Researcher: Which surface of sterile alpha motif domain containing 13 does this nanobody cover?

The target sequence is: MLTVDMENKENGSLDVKNSVENGRPPDPADWAVTDVVNYFRTAGFEEQANAFQEQEIDGKSLLLMTRNDVLTGLSLKLGPALKIYEYHVKPLQTQHLKNNSL

The starting nanobody, numbered sequentially along its chain, is: EVQLVESGGGLVQPGGSLRLSCAASGFTSGPSAEAWYRQAPGKGRELVAGIDRDGYTTYADSVKGRFTISRDNAKNTLYLQMNSLRPEDTAVYYCAALGRSRDTNKFRSHWGQGTLVTVSS

Here is the predicted structure of the unmutated complex.
Amino acid sequence: MLTVDMENKENGSLDVKNSVENGRPPDPADWAVTDVVNYFRTAGFEEQANAFQEQEIDGKSLLLMTRNDVLTGLSLKLGPALKIYEYHVKPLQTQHLKNNSL
Amino acid sequence: EVQLVESGGGLVQPGGSLRLSCAASGFTSGPSAEAWYRQAPGKGRELVAGIDRDGYTTYADSVKGRFTISRDNAKNTLYLQMNSLRPEDTAVYYCAALGRSRDTNKFRSHWGQGTLVTVSS
């Protein structure tokens, strides 16, 4: 699938590095805190994205978060926290570990 | 203030072994997860191995079977045993931990200064 020319970023910072055309999760390793926050806002978790900003969770931190950190460590309601972990944090972590082939 | 201090890096020939250490202090109740990252020249920083509070470990595919992460809770020290080293393992290795610091109480990652590992014949 052809990506339309460029990353269409709405806020001018380094946004979500997702490859929607590939269906593959992006690699968060070099994401700043703002990139993490924008990723979750774009994914529909605006309220929960504030918790990532407050705790200064950058991409490297996101790669380290355990399931329990996501479910209980950010003071989120359980429903949204489960979705964030299962649909976003876990796939991002899994893809990063696969992408480390030298 | 959280402090992570790596040691054990150096020059080693291919096929050799090194053991990296990371001494940690300053966490409120200890980190929820600890890890080794590395950054090779011209590449981004990548996760090499991780261990959580329950002792579950993860490894990048490129190091499975060669590297072992472990923790000595009595010494508050994280280790990375690196065996069968290859030139492509050459990198600065960073200790990282996720948790709340005693002085800021923010739940975030904390990082050491890095230790250089060079694998060259």

Modeller: It covers helices and adjoining loops, where a leucine-rich patch lies among charged and polar side chains. All structures and binding outcomes here are computed predictions, not measurements.

Researcher: Taking that nanobody as the current lead, is complex formation favoured or disfavoured by F107K+R108N?

Modeller: Strongly disfavoured, the predictions say. In the lead's CDR3, Phe107 rests against target Gln55 and Asp69, and Arg108 forms a salt bridge with target Glu56. The candidate has no reliable placement; losing either the ring or that charge pairing could be responsible.

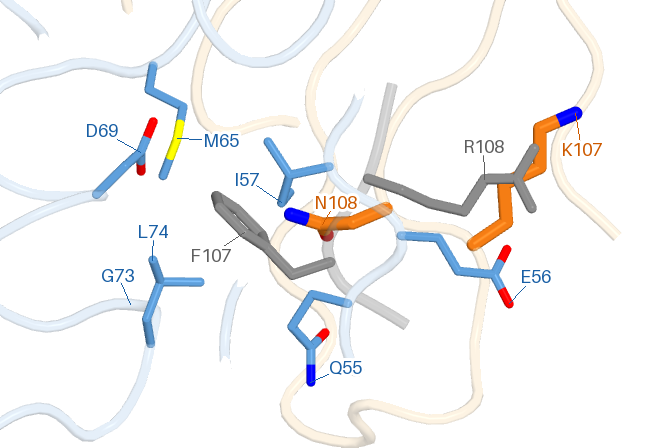
F107K+R108N overlaid on the lead's pose, with old side chains gray, new ones orange and target residues, including Gln55, Glu56 and Asp69, blue. These views use one predicted model apiece and draw its polar contacts as dashes; a bond that most other predictions lack is treated as absent in the text.

Researcher: Does the S32Y candidate gain or lose affinity?

Modeller: It loses a great deal of predicted affinity. Ser32 in CDR1 hydrogen-bonds to target Asp69. Tyrosine also has a hydroxyl but may be too long to keep that bond, and no clear binding arrangement emerges.

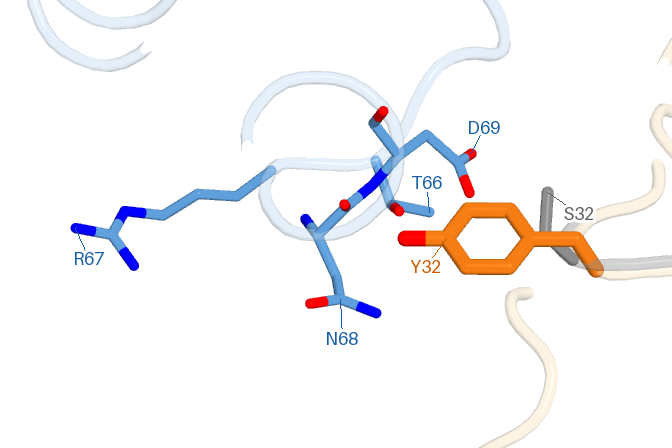
S32Y overlaid on the lead's pose, near target Thr66 and Asp69.

Researcher: Were the binder to carry N105G+K106Q, how would it fare?

Modeller: Likely far worse than the current lead. In CDR3, Asn105 has no stable contact, while Lys106 hydrogen-bonds to the target's Glu54 backbone and lies against its Glu56. The new contacts are uncertain, but glutamine removes a charge beside acidic residues and glycine may loosen the loop.

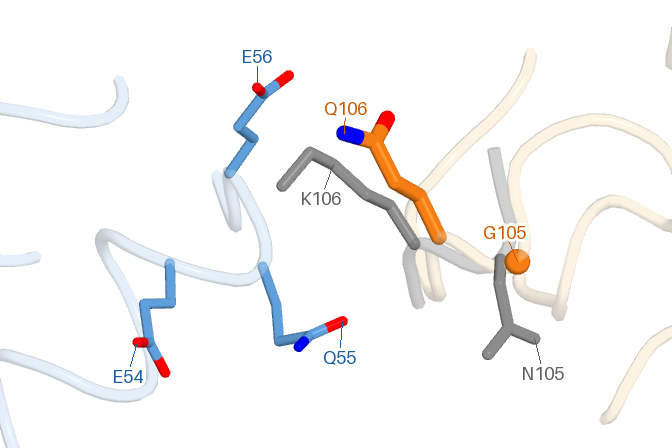
N105G+K106Q overlaid on the lead's pose, near target Glu54, Gln55 and Glu56.

Researcher: What happens to affinity with A35L+S109K?

Modeller: Predicted affinity falls sharply. Ala35 in CDR1 grazes target Leu64, and Ser109 in CDR3 hydrogen-bonds to target Ser61 through both backbone and side chain. Either larger replacement might crowd the interface, though the candidate cannot be placed with confidence.

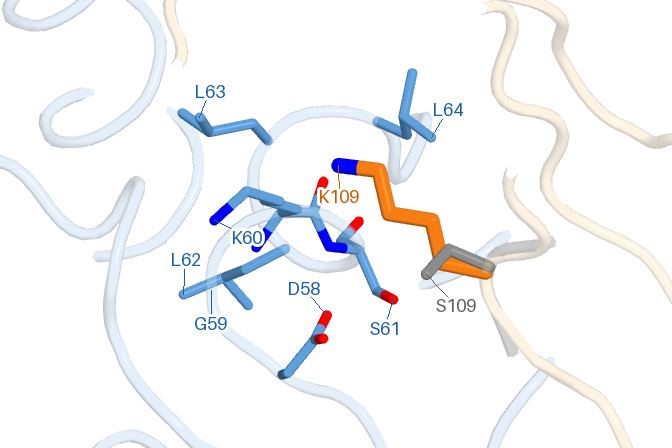
S109K overlaid on the lead's pose, near target Lys60 and Ser61.

Researcher: Does S32N+K106L favour or disfavour the complex?

Modeller: It is predicted to disfavour it heavily. It replaces the binder side chains that hydrogen-bond to target Asp69 and the Glu54 backbone, and no dependable pose results. Leucine's side chain cannot donate such a bond, and asparagine may have unsuitable geometry.

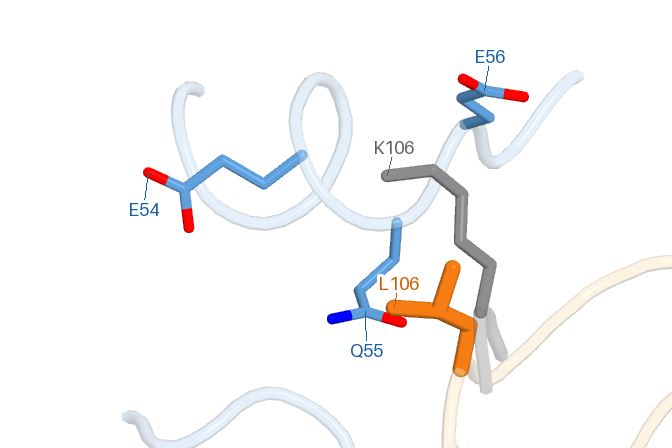
K106L beside target Glu54, Gln55 and Glu56.

Researcher: Is affinity gained or lost with R100H?

Modeller: Lost, by prediction. Arg100 in CDR3 hydrogen-bonds to the backbone of target Gly73. Histidine is shorter and mostly neutral, so it may not reach, although its contacts are unresolved.

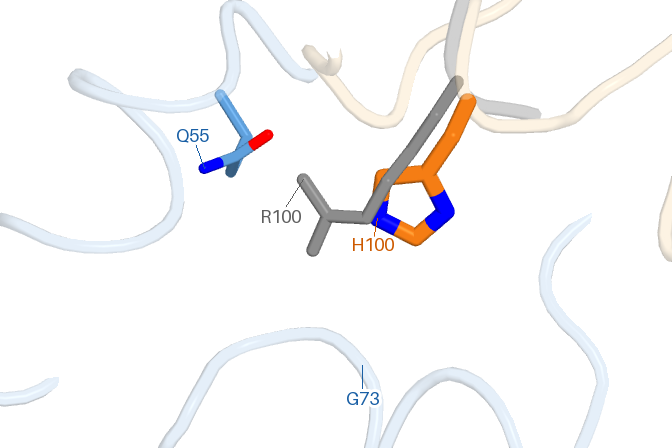
R100H beside target Gln55 and Gly73.

Researcher: How would a binder carrying K106T+F107N fare?

Modeller: Likely much worse. These CDR3 positions meet target Glu54, Gln55, Glu56 and Asp69 in the lead, whereas the candidate finds no convincing fit. Short polar side chains plausibly sacrifice both reach and packing.

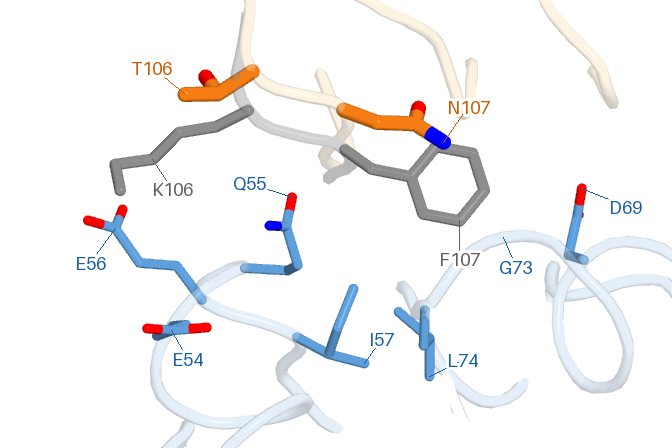
K106T+F107N overlaid on the lead's pose, near target Glu54, Gln55, Glu56 and Asp69.

Researcher: What does F107L do to affinity?

Modeller: Predicted affinity rises, and this becomes the current lead. Binder Leu107 keeps the backbone hydrogen bond to target Gln55 and the packing against Asp69, giving up the packing against Gln55. A smaller nonpolar side chain may fit more comfortably, though no added contact explains the gain.

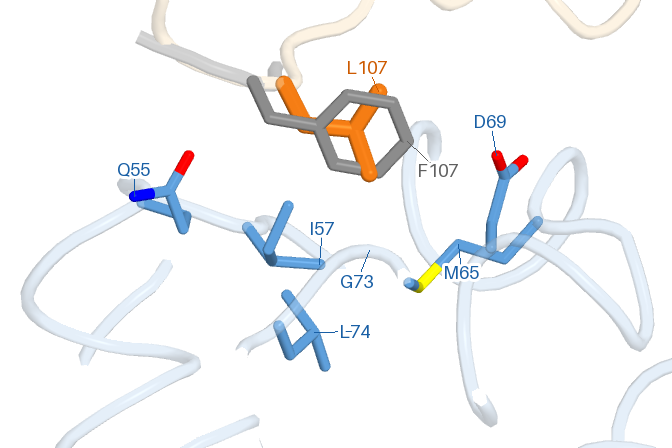
F107L among target Gln55, Ile57, Met65 and Asp69.

Researcher: Is complex formation favoured or disfavoured by E34M+D103S?

Modeller: Favoured, in the predictions, so both mutations join the current lead. Neither position, in CDR1 and CDR3 respectively, holds a steady contact before or after. Binder Tyr37 trades packing against target Leu64 for a hydrogen bond to His96, binder Ser109 meets target Lys60, and binder Leu107 loses its backbone bond. Shedding negative charge might suit the target's acidic patch.

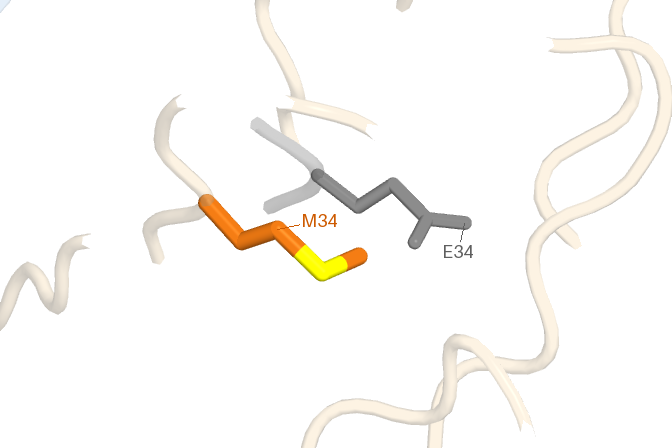
E34M, with no target residue close enough to draw.

Researcher: Does I51M+Y59V gain or lose affinity?

Modeller: It loses predicted affinity. In CDR2, position 51 still lacks a stable contact and position 59 still only brushes target Leu97. Yet the binder shifts, and its Tyr37 loses the bond to target His96. The original residues may support the nanobody's own shape.

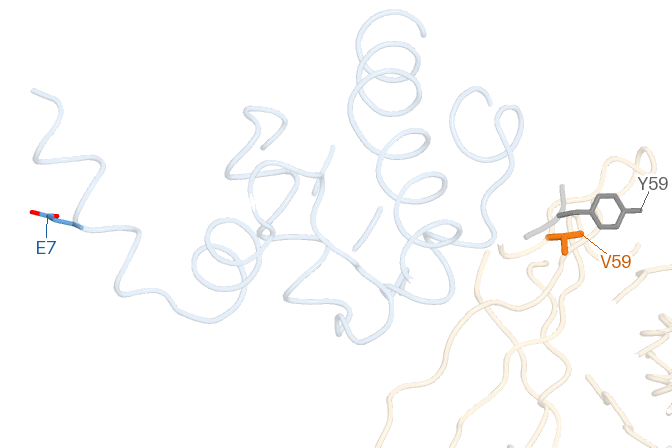
Y59V near target Glu7.

Researcher: Were the binder to carry L98T, how would it compare?

Modeller: Likely worse than the current lead. Leu98 in CDR3 nestles against target Ser61, Leu64 and Met65; threonine retains only Leu64, and the pose moves. A smaller, more polar side chain probably covers this hydrophobic patch less well.

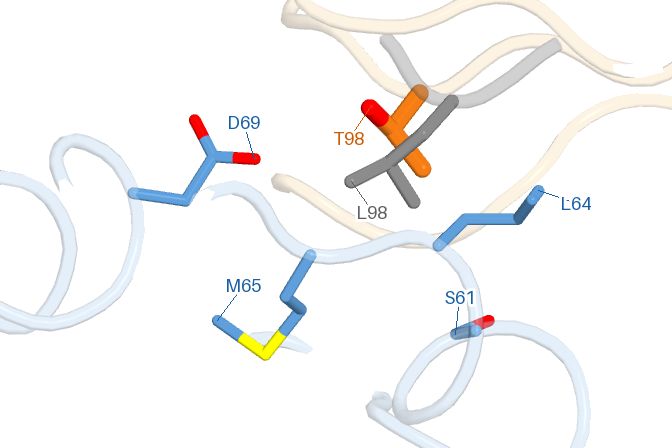
L98T beside target Ser61, Leu64 and Met65.

Researcher: What happens to affinity when N105K+K106Q is introduced?

Modeller: Computed affinity falls. Binder position 105 skims target Gln55 either way. Binder Gln106 keeps the bond to the target's Glu54 backbone but loses contact with its Glu56. That suggests lysine's charge or length matters at 106, and a lysine next door does not make up for it.

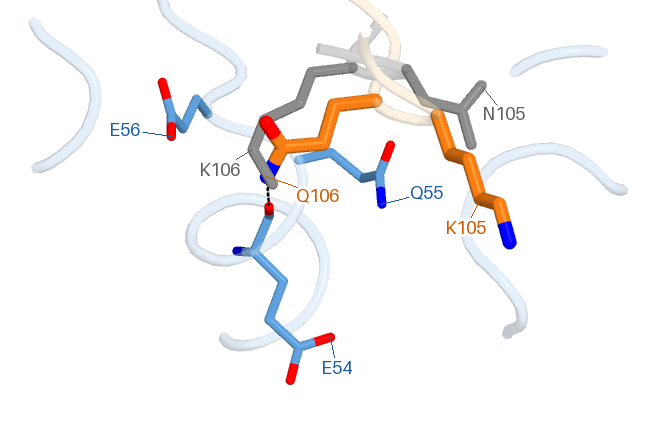
N105K+K106Q beside target Glu54, Gln55 and Glu56.

Researcher: Is the complex favoured or disfavoured by A33K+T104S?

Modeller: Favoured, as modelled, making this the current lead. Ala33 in CDR1 hardly reaches target Leu64 and Thr66, whereas lysine packs against both, presumably using its long hydrocarbon stem. Position 104 in CDR3 has no lasting contact either way. Lys33 offers the visible explanation, but neither mutation is assessed alone.

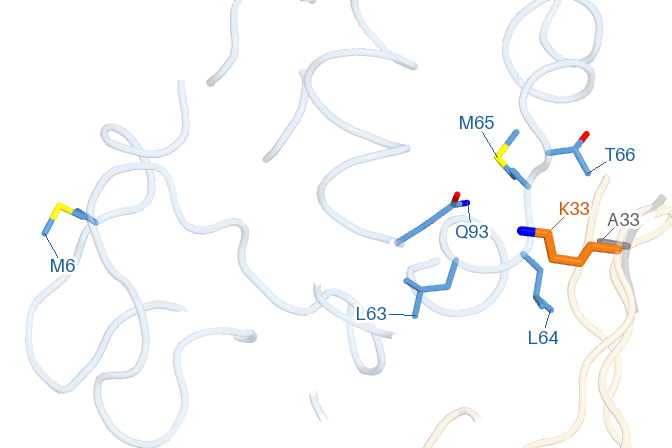
A33K beside target Leu64 and Thr66.

Researcher: Does the S29F+T58D candidate gain or lose affinity?

Modeller: It is predicted to lose a lot. Position 29 in CDR1 makes no steady contact before or after, while CDR2's Asp58 presses on target Leu97, which threonine only grazes. Binder Ser32 and Tyr37 lose their bonds to target Asp69 and His96. A charge against leucine may be costly, though Phe29 could also disturb its loop.

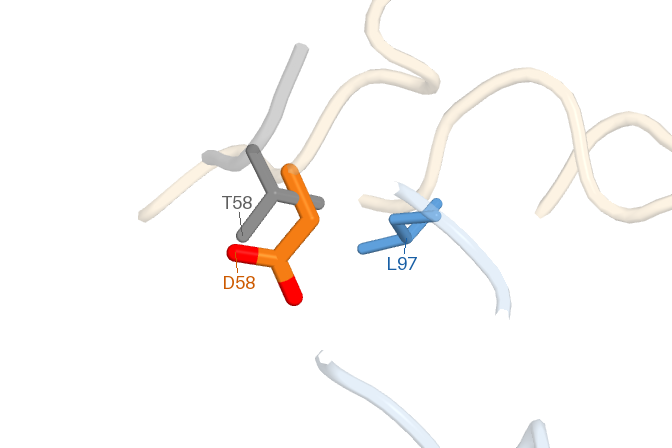
T58D beside target Leu97.

Researcher: How would the binder fare with D52Y?

Modeller: Likely far worse. Asp52 in CDR2 scarcely meets target Thr66, and tyrosine packs against it. Other contacts rearrange, with binder Tyr37 losing its bond to target His96 and binder Lys106 leaving target Gln55. The ring's bulk may unsettle the wider fit.

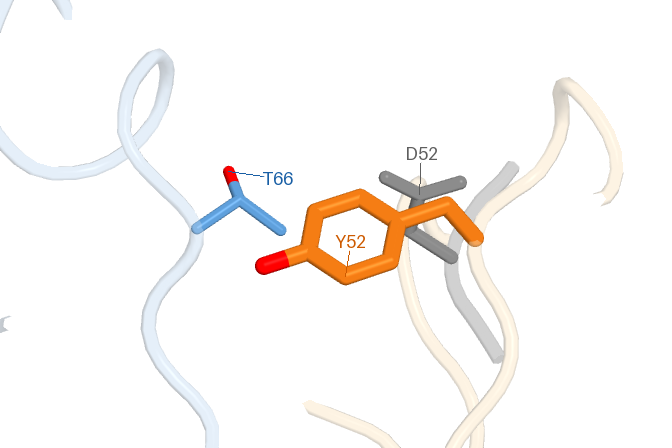
D52Y beside target Thr66.

Researcher: What happens to affinity with T58Y+S109T?

Modeller: Predicted affinity drops steeply. Binder Tyr58 leans on target Leu97, previously just brushed. Binder Thr109 exchanges packing against target Lys60 for closer engagement with Ser61, including a side-chain hydrogen bond. Binder Tyr37 again loses its bond to target His96. Crowding is possible, but these mixed changes do not explain so large a drop.

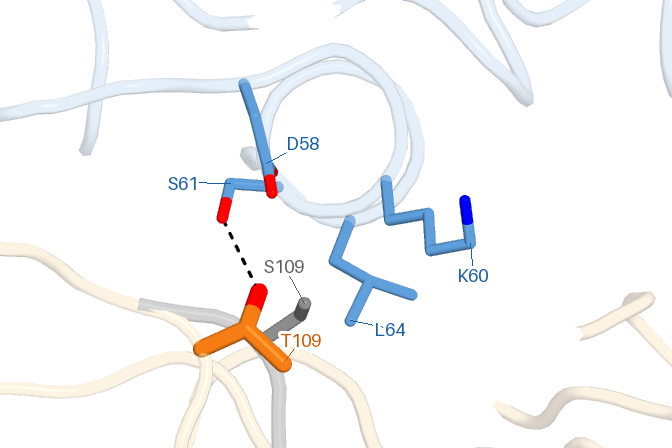
S109T beside target Lys60 and Ser61.

Researcher: Which candidate ranks highest overall?

Modeller: The one carrying A33K+E34M+D103S+T104S+F107L. It is predicted to bind far better than the start, with a confidently modelled interface.

Its sequence is: EVQLVESGGGLVQPGGSLRLSCAASGFTSGPSKMAWYRQAPGKGRELVAGIDRDGYTTYADSVKGRFTISRDNAKNTLYLQMNSLRPEDTAVYYCAALGRSRSSNKLRSHWGQGTLVTVSS

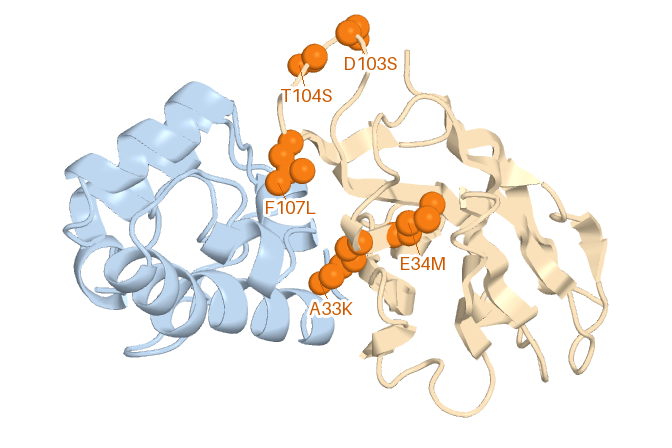
The whole final complex, with the target pale blue, the binder pale orange and side chains that differ from the start as orange spheres.

Researcher: What does this target want from a binder?

Modeller: The predictions favour long, positive CDR3 side chains: Lys106 and Arg108 at the target's Glu54 to Glu56 stretch, and Arg100 reaching its Gln55 and Gly73. They favour leucine at binder position 98, over target Leu64 and Met65, and at 107, against target Asp69. Small serines suit binder positions 32 and 109, bonding to target Asp69 and Ser61, while binder Lys33 reaches target Leu64 and Thr66. The framework contributes too, with Tyr37 and Leu47 at target His96, and Trp111 at target Lys60.

They argue against shortening the basic side chains, making binder position 98 or 107 polar, adding bulk at 32, 52 or 109, and placing aspartate or tyrosine at 58. Several of those cautions rest on paired mutations, so the clearest concern positions 32, 52, 98 and 100.